Designing a nanobody against a DUF3489 domain-containing protein

The target is a DUF3489 domain-containing protein from Pseudomonadota, possibly a single domain of it. The site spans the helices near its amino terminus and adjoining loops.

Target sequence: MTKLGQIHALLASPSGASLATLCDATGWQSHSVRAALTGLRKGGKVIEKSKGEDGTTLYRLVAKTEAGQ

Starting nanobody: QVQLVESGGGVVQTGDSLMLSCTVSGHITSTGLEGWFRQTPRKQREFVAAIVVSTGTPIYGNSVKGRFTVSRDNAKNMVYLRMNSLKPEDTAVYFCAVIRVFKVSPLSYKVPFYWGQGTQVTVSS

A model of the two together, with the target as the first chain:
Amino acid sequence: MTKLGQIHALLASPSGASLATLCDATGWQSHSVRAALTGLRKGGKVIEKSKGEDGTTLYRLVAKTEAGQ
Amino acid sequence: QVQLVESGGGVVQTGDSLMLSCTVSGHITSTGLEGWFRQTPRKQREFVAAIVVSTGTPIYGNSVKGRFTVSRDNAKNMVYLRMNSLKPEDTAVYFCAVIRVFKVSPLSYKVPFYWGQGTQVTVSS
């Protein structure tokens, strides 16, 4: 399983994931994870930010639009 | 089809320990994550902990890091969550989860989630 696949899995979770969680999962430094997020966005994925209850920034992959287009 | 059965929930006091178990059955692959999420009323399911199945690497959410330990028994296909130093804010329904990861193109993945029915953990102050 690739590191990008691990990032996808965590971003697809209901509450998304923090940068720290993504780093722990991949073993990558924060700049590498941020670069991967940028690459996903350039590839057409929509990644939203939110704040957790402790103020931590959470990244979440927006569910794809249902059919018809 | 993946089936997930949790056990081990209950009512405990602040500072106690508790261990949750999940039996994972059905078609098992070496790809993906296996672990735990939790949910309180009016909130989305929060990531708690998971194991990268291929490497055995544990991953923790910020609120539980240092207090909880996730582990896997590969021979029995069981996933465990040992919860130490429990706090009232840990009160939630805990769900076992299996996340499969399939590469569908060079830059795209399909990531189906499978959930257990959940087990209640209540931590009294």
């Amino acid at each position: 399983m690739t590191k990008l696949g691990q990032i996808h899995a965590l971003l697809a979770s209901p509450s998304g994931a923090s940068l720290a969680t993504l780093c722990d999962a991949t073993g990558w430094q924060s700049h590498s994870v941020r670069a991967a997020l940028t690459g996903l966005r350039k590839g057409g994925k929509v990644i939203e930010k939110s704040k957790g209850e402790d103020g931590t920034t959470l990244y979440r992959l927006v569910a794809k639009t249902e059919a018809g287009q | 089809q993946v089936q997930l059965v949790e056990s081990g929930g209950g009512v405990v006091q602040t500072g106690d320990s508790l261990m949750l178990s999940c039996t994972v059955s059905g078609h098992i692959t070496s790809t993906g994550l296996e672990g735990w999420f939790r949910q309180t009323p009016r909130k989305q399911r929060e990531f708690v902990a998971a194991i990268v199945v291929s490497t055995g690497t544990p991953i923790y959410g910020n609120s539980v890091k240092g207090r909880f330990t996730v582990s896997r028994d590969n021979a029995k296909n069981m996933v465990y969550l040992r919860m130490n130093s429990l706090k009232p804010e840990d009160t939630a329904v805990y769900f076992c989860a299996v996340i499969r990861v399939f590469k569908v193109s060079p830059l795209s993945y399909k990531v189906p989630f499978y959930w257990g029915q959940g087990t209640q953990v209540t931590v009294s102050s």

Residues are numbered sequentially along each chain, not by an antibody scheme. All structures and binding effects here are computed estimates that experiments would have to confirm.

At the start, the binder's third variable loop, CDR3, lays Val101, Tyr109, Val111 and Phe113 along the target's first helix. Leu33 in CDR1 touches target Met1, Ala9 and Leu10, and Ile59 in CDR2 meets target Ala25. The binder's framework surrounds target Pro14. This design is the first lead.

1. Threonine 31 to leucine, valine 52 to isoleucine and threonine 57 to aspartate together make the nanobody much less likely to bind, by the model. In the lead, binder Val52 grazes target Met1 and Gln6, and neither threonine makes a lasting contact. The variant cannot be placed reliably, and these sparse contacts do not explain why.

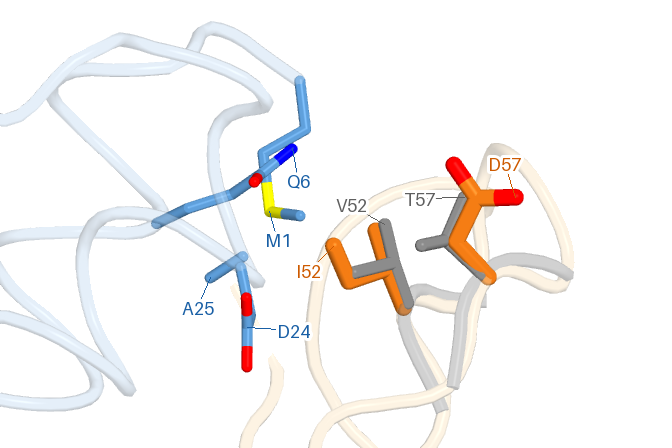
Valine 52 to isoleucine and threonine 57 to aspartate, overlaid on the earlier pose, with old side chains gray, new ones orange, and target Met1, Gln6, Asp24 and Ala25 blue. Each close-up shows one of several predicted models, with close polar atoms joined by dashes; a bond that most other predictions lack is treated as absent in the text.

2. With serine 108 to aspartate, the model finds binding more likely. The CDR3 serine only brushes target Lys45, whereas aspartate forms a salt bridge with it. Pairing opposite charges at the edge of the interface probably explains the gain. This variant becomes the current lead.

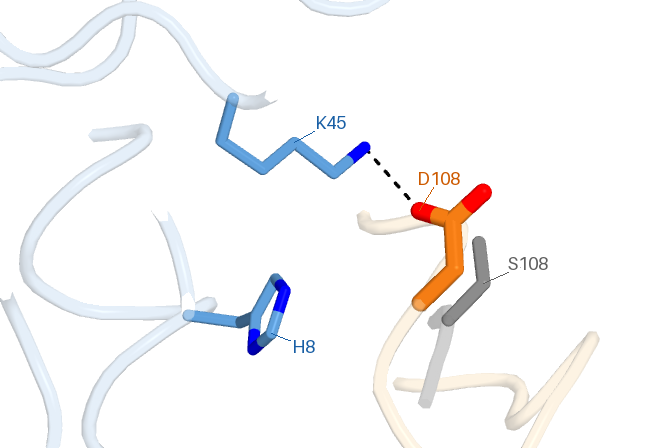
Serine 108 to aspartate, with target His8 and Lys45.

3. Changing valine 101 to tyrosine lowers the predicted likelihood of binding. Valine rests against target Met1 and Gly5, while the larger ring covers Gly5, Gln6 and Ala9. Binder Leu33 and Val52 lose their packing against target Met1, and binder Tyr109 switches its hydrogen bond from target Thr2 to the Met1 backbone. The added bulk seems to disturb its neighbors.

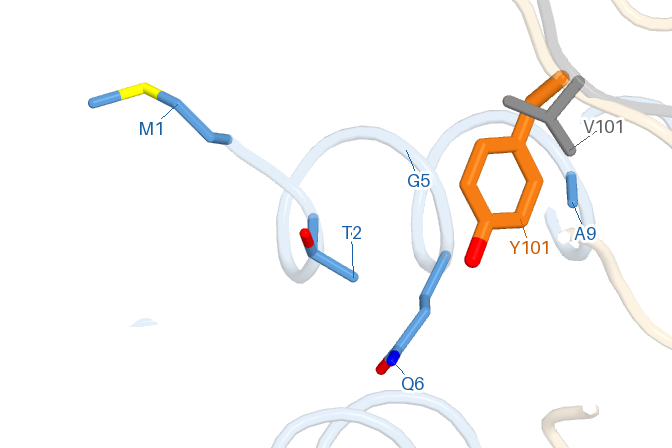
Valine 101 to tyrosine, with target Met1, Gly5, Gln6 and Ala9.

4. Valine 101 to histidine with valine 111 to glutamate leaves the design far less likely to bind in the model. Binder Val111 normally lies against target His8, Ala9 and Ala12. No dependable pose emerges, perhaps because both substitutions put polar groups on a largely nonpolar surface.

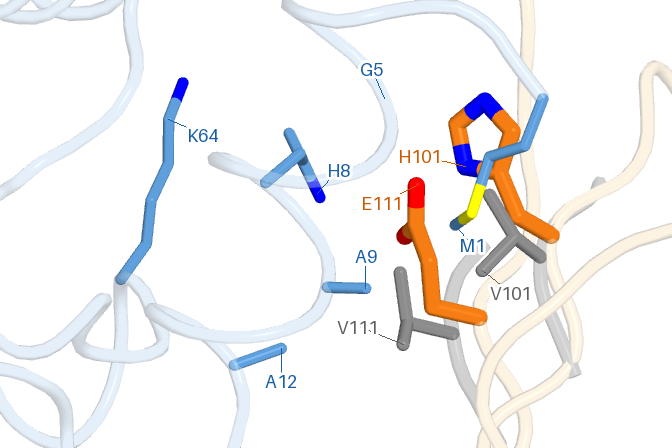
Valine 101 to histidine and valine 111 to glutamate, with target Met1, Gly5, His8 and Ala9.

5. After threonine 31 to asparagine, predicted binding is about as likely as before. The new CDR1 side chain just reaches target Met1, while binder Ile99 loses contact with target Ala9. Neither shift appears to matter much, and the lead stays.

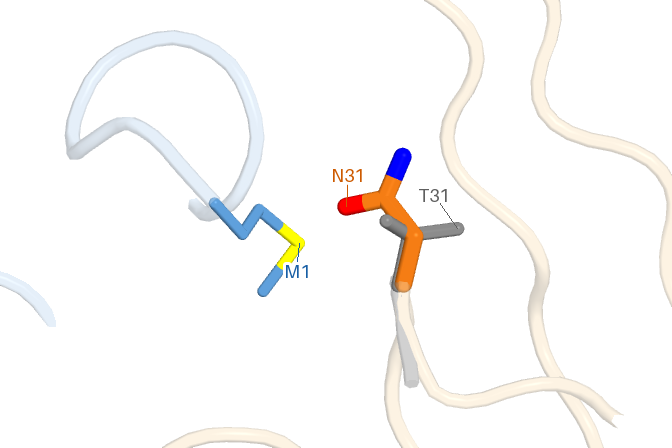
Threonine 31 to asparagine, with target Met1.

6. Proline 106 to aspartate makes essentially no difference to the modelled chance of binding. Either side chain only skims target Leu4, suggesting a peripheral CDR3 position. Binder Asn62 gains a hydrogen bond to target Thr21, and binder Val111 loses contact with target Ala12. The substitution is not kept.

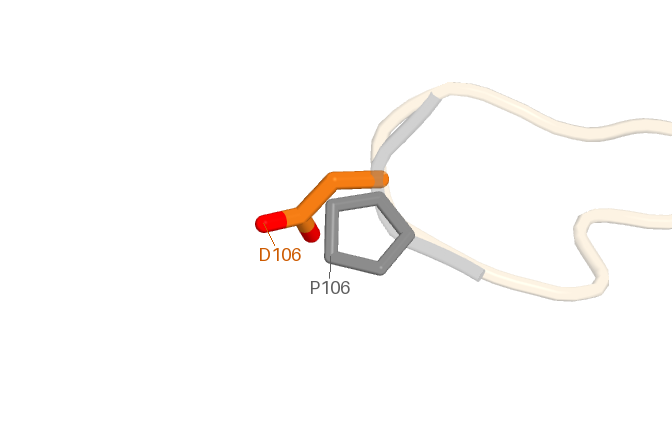
Proline 106 to aspartate, with no target residue near enough to draw.

7. The model rates isoleucine 59 to phenylalanine, valine 111 to tyrosine and phenylalanine 113 to aspartate, combined, as much less likely to bind. In the lead, binder Phe113 covers target Ala12 and Ser13. Replacing that ring with a charge while enlarging two other packing residues could spoil the fit, but no trustworthy pose is available to check.

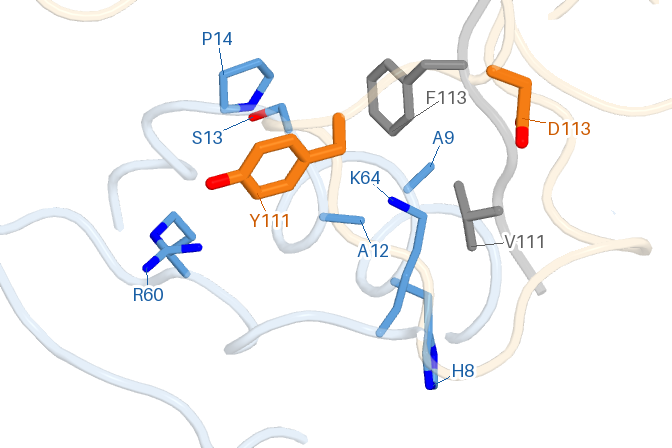
Valine 111 to tyrosine and phenylalanine 113 to aspartate, overlaid on the earlier pose, with target His8, Ala9, Ala12 and Ser13.

8. Leucine 107 to arginine, aspartate 108 to tyrosine and valine 111 to alanine sharply reduce the computed likelihood of binding. Binder Leu107 has only glancing contacts with target Leu4, His8 and Leu40. The other substitutions remove the charge paired with target Lys45 and shrink a side chain lying on the helix. The pose is uncertain, and any of the three could contribute.

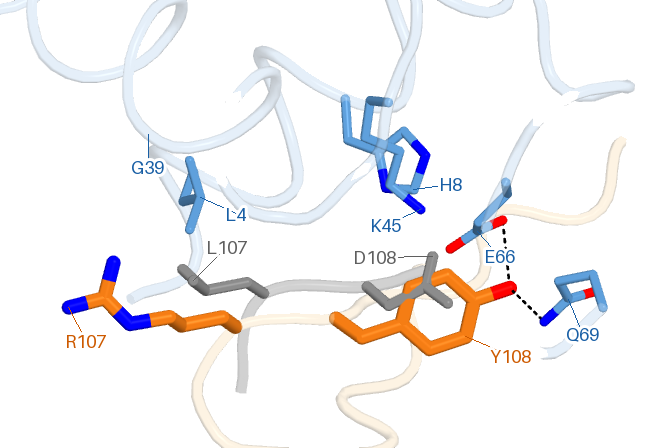
Leucine 107 to arginine and aspartate 108 to tyrosine, with target Leu4, His8 and Lys45.

9. With valine 111 to glycine, the design is far less likely to bind, by the model, and has no reliable placement. Glycine offers no side chain to cover target His8, Ala9 and Ala12, and may also loosen CDR3. This round isolates binder Val111 as important.

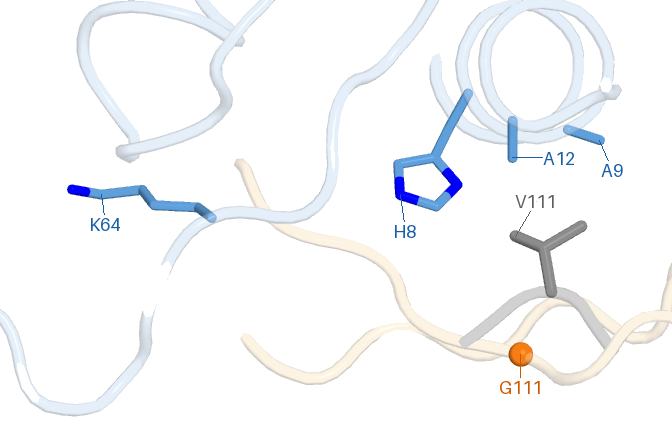
Valine 111 to glycine, with target His8, Ala9 and Ala12.

10. Valine 101 to lysine makes predicted binding much less likely. A long, charged chain replaces the compact group against target Met1 and Gly5, and no convincing complex results. Together with round 3, this suggests a tight space suited to a small nonpolar residue.

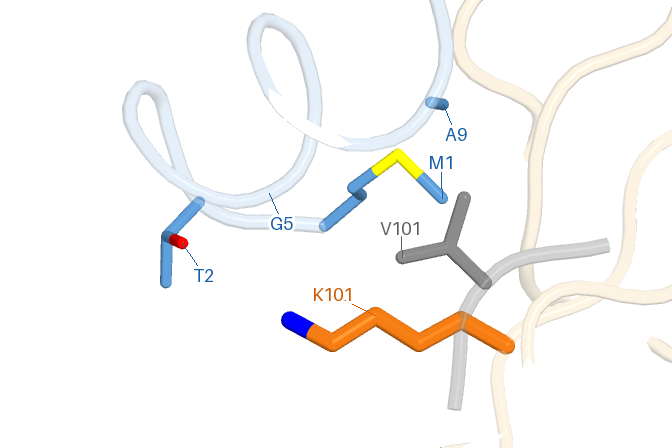
Valine 101 to lysine, with target Met1, Thr2, Gly5 and Ala9.

11. Combining leucine 33 to asparagine, valine 101 to threonine and tyrosine 109 to arginine greatly lowers the modelled chance of binding. In the lead, binder Tyr109 hydrogen-bonds to target Thr2 and lies across Leu4, Gly5 and His8. All three substitutions make packing residues more polar, which may be why the variant finds no clear pose.

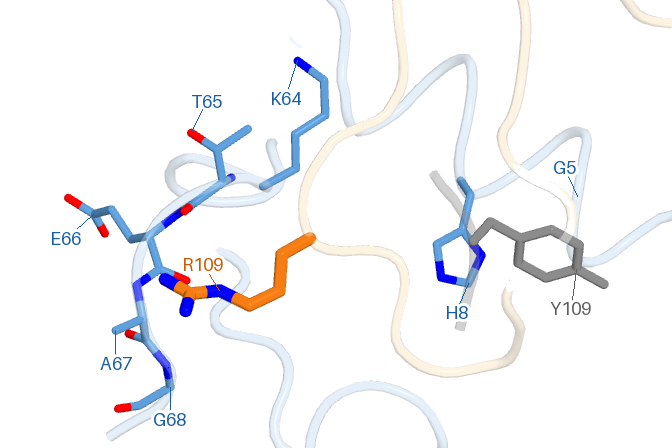
Tyrosine 109 to arginine, overlaid on the earlier pose, with target Gly5, His8 and Lys64.

12. For valine 52 to phenylalanine, the model judges binding far less likely. This CDR2 valine sits against target Met1 in the current lead. The ring may be too large for that space, though the variant's structure is too uncertain to tell.

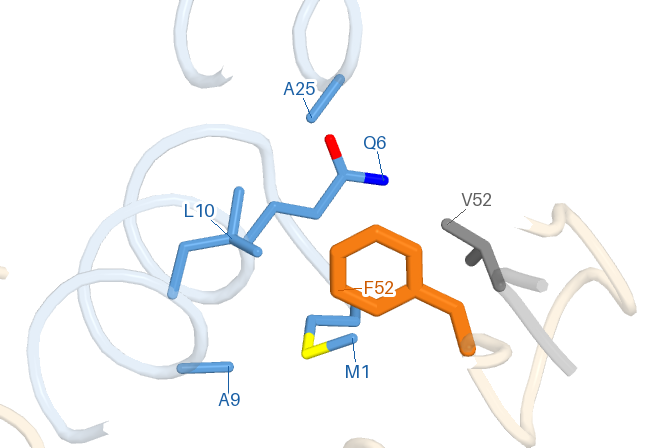
Valine 52 to phenylalanine, with target Met1, Gln6, Ala9 and Leu10.

13. Valine 52 to isoleucine plus valine 111 to tryptophan gives a design predicted to be much less likely to bind. Both enlarge side chains already touching the target, at Met1 and along the first helix respectively. Crowding is plausible, but there is no settled pose, and the effects cannot be separated.

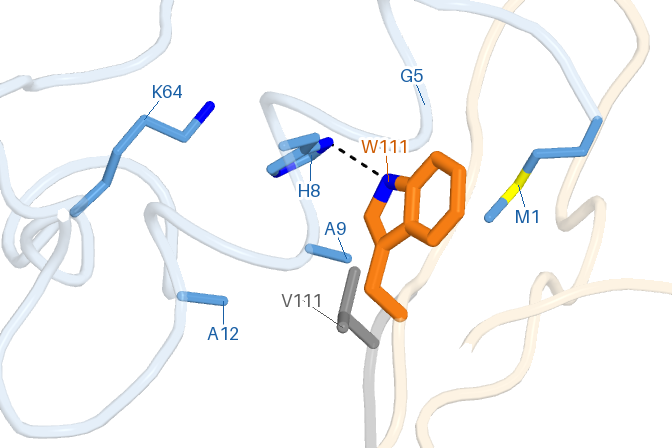
Valine 111 to tryptophan, with target His8, Ala9 and Ala12.

14. With leucine 33 to isoleucine and phenylalanine 113 to asparagine, the computed chance of binding falls steeply. One alters the branching next to target Met1, Ala9 and Leu10, and the other removes the ring over Ala12 and Ser13. Either could disrupt the packing and leave the binder without a dependable pose.

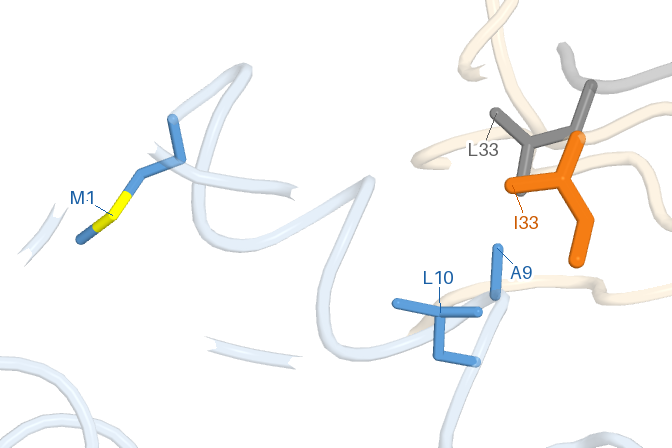
Leucine 33 to isoleucine, with target Met1, Ala9 and Leu10.

15. Threonine 31 to asparagine, leucine 33 to methionine and threonine 57 to lysine make the nanobody more likely to bind, by the model. Binder Asn31 grazes target Met1, and binder Met33 keeps contact with target Met1 and Ala9 but gives up Leu10. Unlike threonine, the long Lys57 in CDR2 hydrogen-bonds to the backbone of target Asp24 and rests on Ala25. That reach may help, and Asn31 alone is neutral in round 5, but no variant isolates the cause. All three enter the current lead.

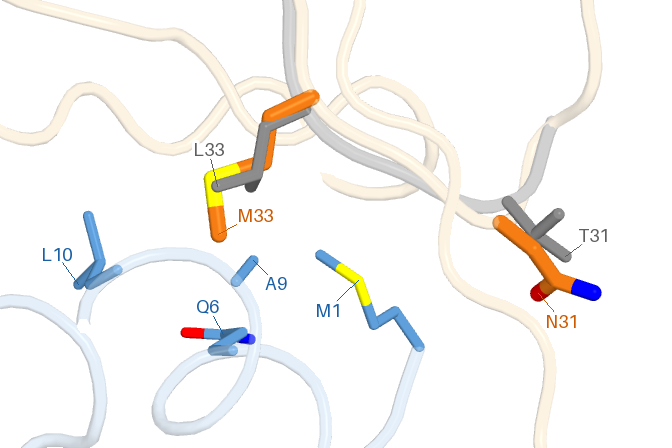
Threonine 31 to asparagine and leucine 33 to methionine, with target Met1, Gln6, Ala9 and Leu10.

16. Glycine 32 to serine with serine 54 to aspartate raises the predicted likelihood of binding. Binder position 32 only brushes target Met1, before and after. In CDR2, Asp54 turns a glancing contact into packing against that methionine and a hydrogen bond to its backbone. This seems the likelier contributor, although neither substitution is tested alone. Both are carried forward.

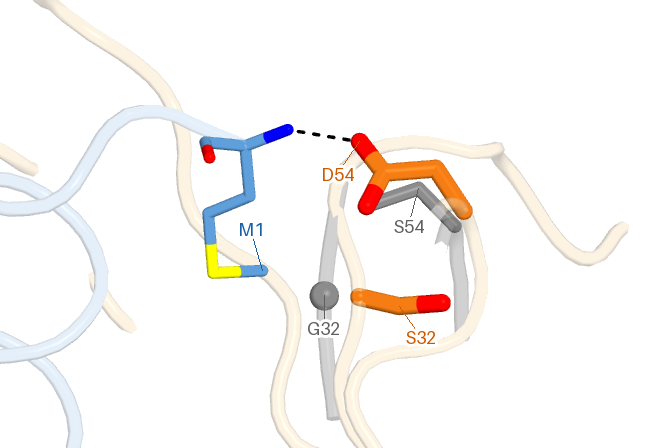
Glycine 32 to serine and serine 54 to aspartate, with target Met1.

17. Leucine 107 to threonine leaves the design about equally likely to bind in the model. Of the leucine's faint contacts with target Leu4, His8, Leu40 and Lys45, only the last remains. The backbone of binder Tyr60 gains a hydrogen bond to target Thr21, while binder Tyr109 loses its bond to target Thr2. These may offset each other, and the lead is unchanged.

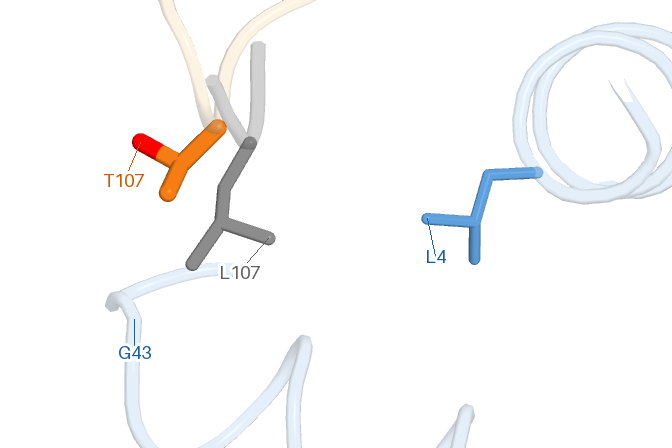
Leucine 107 to threonine, with target Leu4 and Gly43.

18. After isoleucine 59 to glutamate, modelled binding is far less likely. The isoleucine sits against target Ala25, whereas the variant cannot be positioned with confidence. A carboxylate probably suits that nonpolar contact poorly, and target Asp24 nearby may repel it.

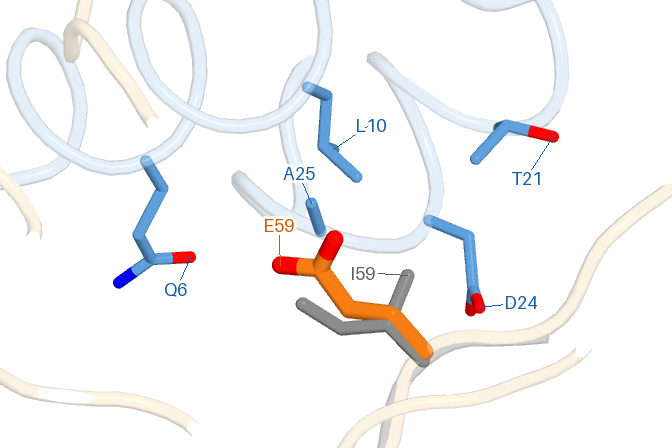
Isoleucine 59 to glutamate, overlaid on the earlier pose, with target Thr21, Asp24 and Ala25.

The best design comes from round 16 and carries Asn31, Ser32, Met33, Asp54, Lys57 and Asp108. By the model, it is far more likely to bind than the starting nanobody, with moderate confidence in its interface.

Final nanobody: QVQLVESGGGVVQTGDSLMLSCTVSGHITSNSMEGWFRQTPRKQREFVAAIVVDTGKPIYGNSVKGRFTVSRDNAKNMVYLRMNSLKPEDTAVYFCAVIRVFKVSPLDYKVPFYWGQGTQVTVSS

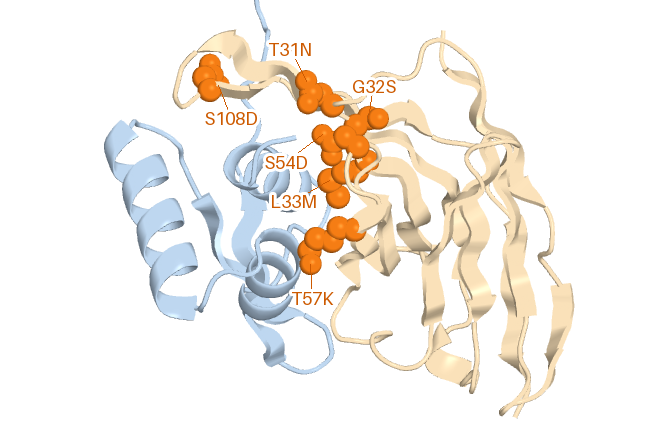
The final complex, with the target pale blue, the binder pale orange and side chains that differ from the start as orange spheres.

Against this target, the predictions favor close, mostly nonpolar packing along the first helix, with compact valines at binder positions 101 and 111. Aromatic Tyr109 and Phe113 flank them, although these are only altered alongside other residues. Modest aliphatic side chains suit binder positions 52 and 59. In the unvaried framework, Phe37, Gln44, Arg45 and Trp115 gather around target Pro14, while binder Lys43 and Lys65 pair with target Glu53 and Asp24.

Around that core, the predictions favor polar side chains with a partner in reach. The clearest case is binder Asp108 opposite target Lys45. Binder Asp54 and Lys57, which bond to the target backbone, have support only from combined substitutions, as does the flexible, nonpolar Met33. The changes to avoid are added bulk at binder positions 52 and 101, charge at 59 or 101, and loss of the side chain at 111.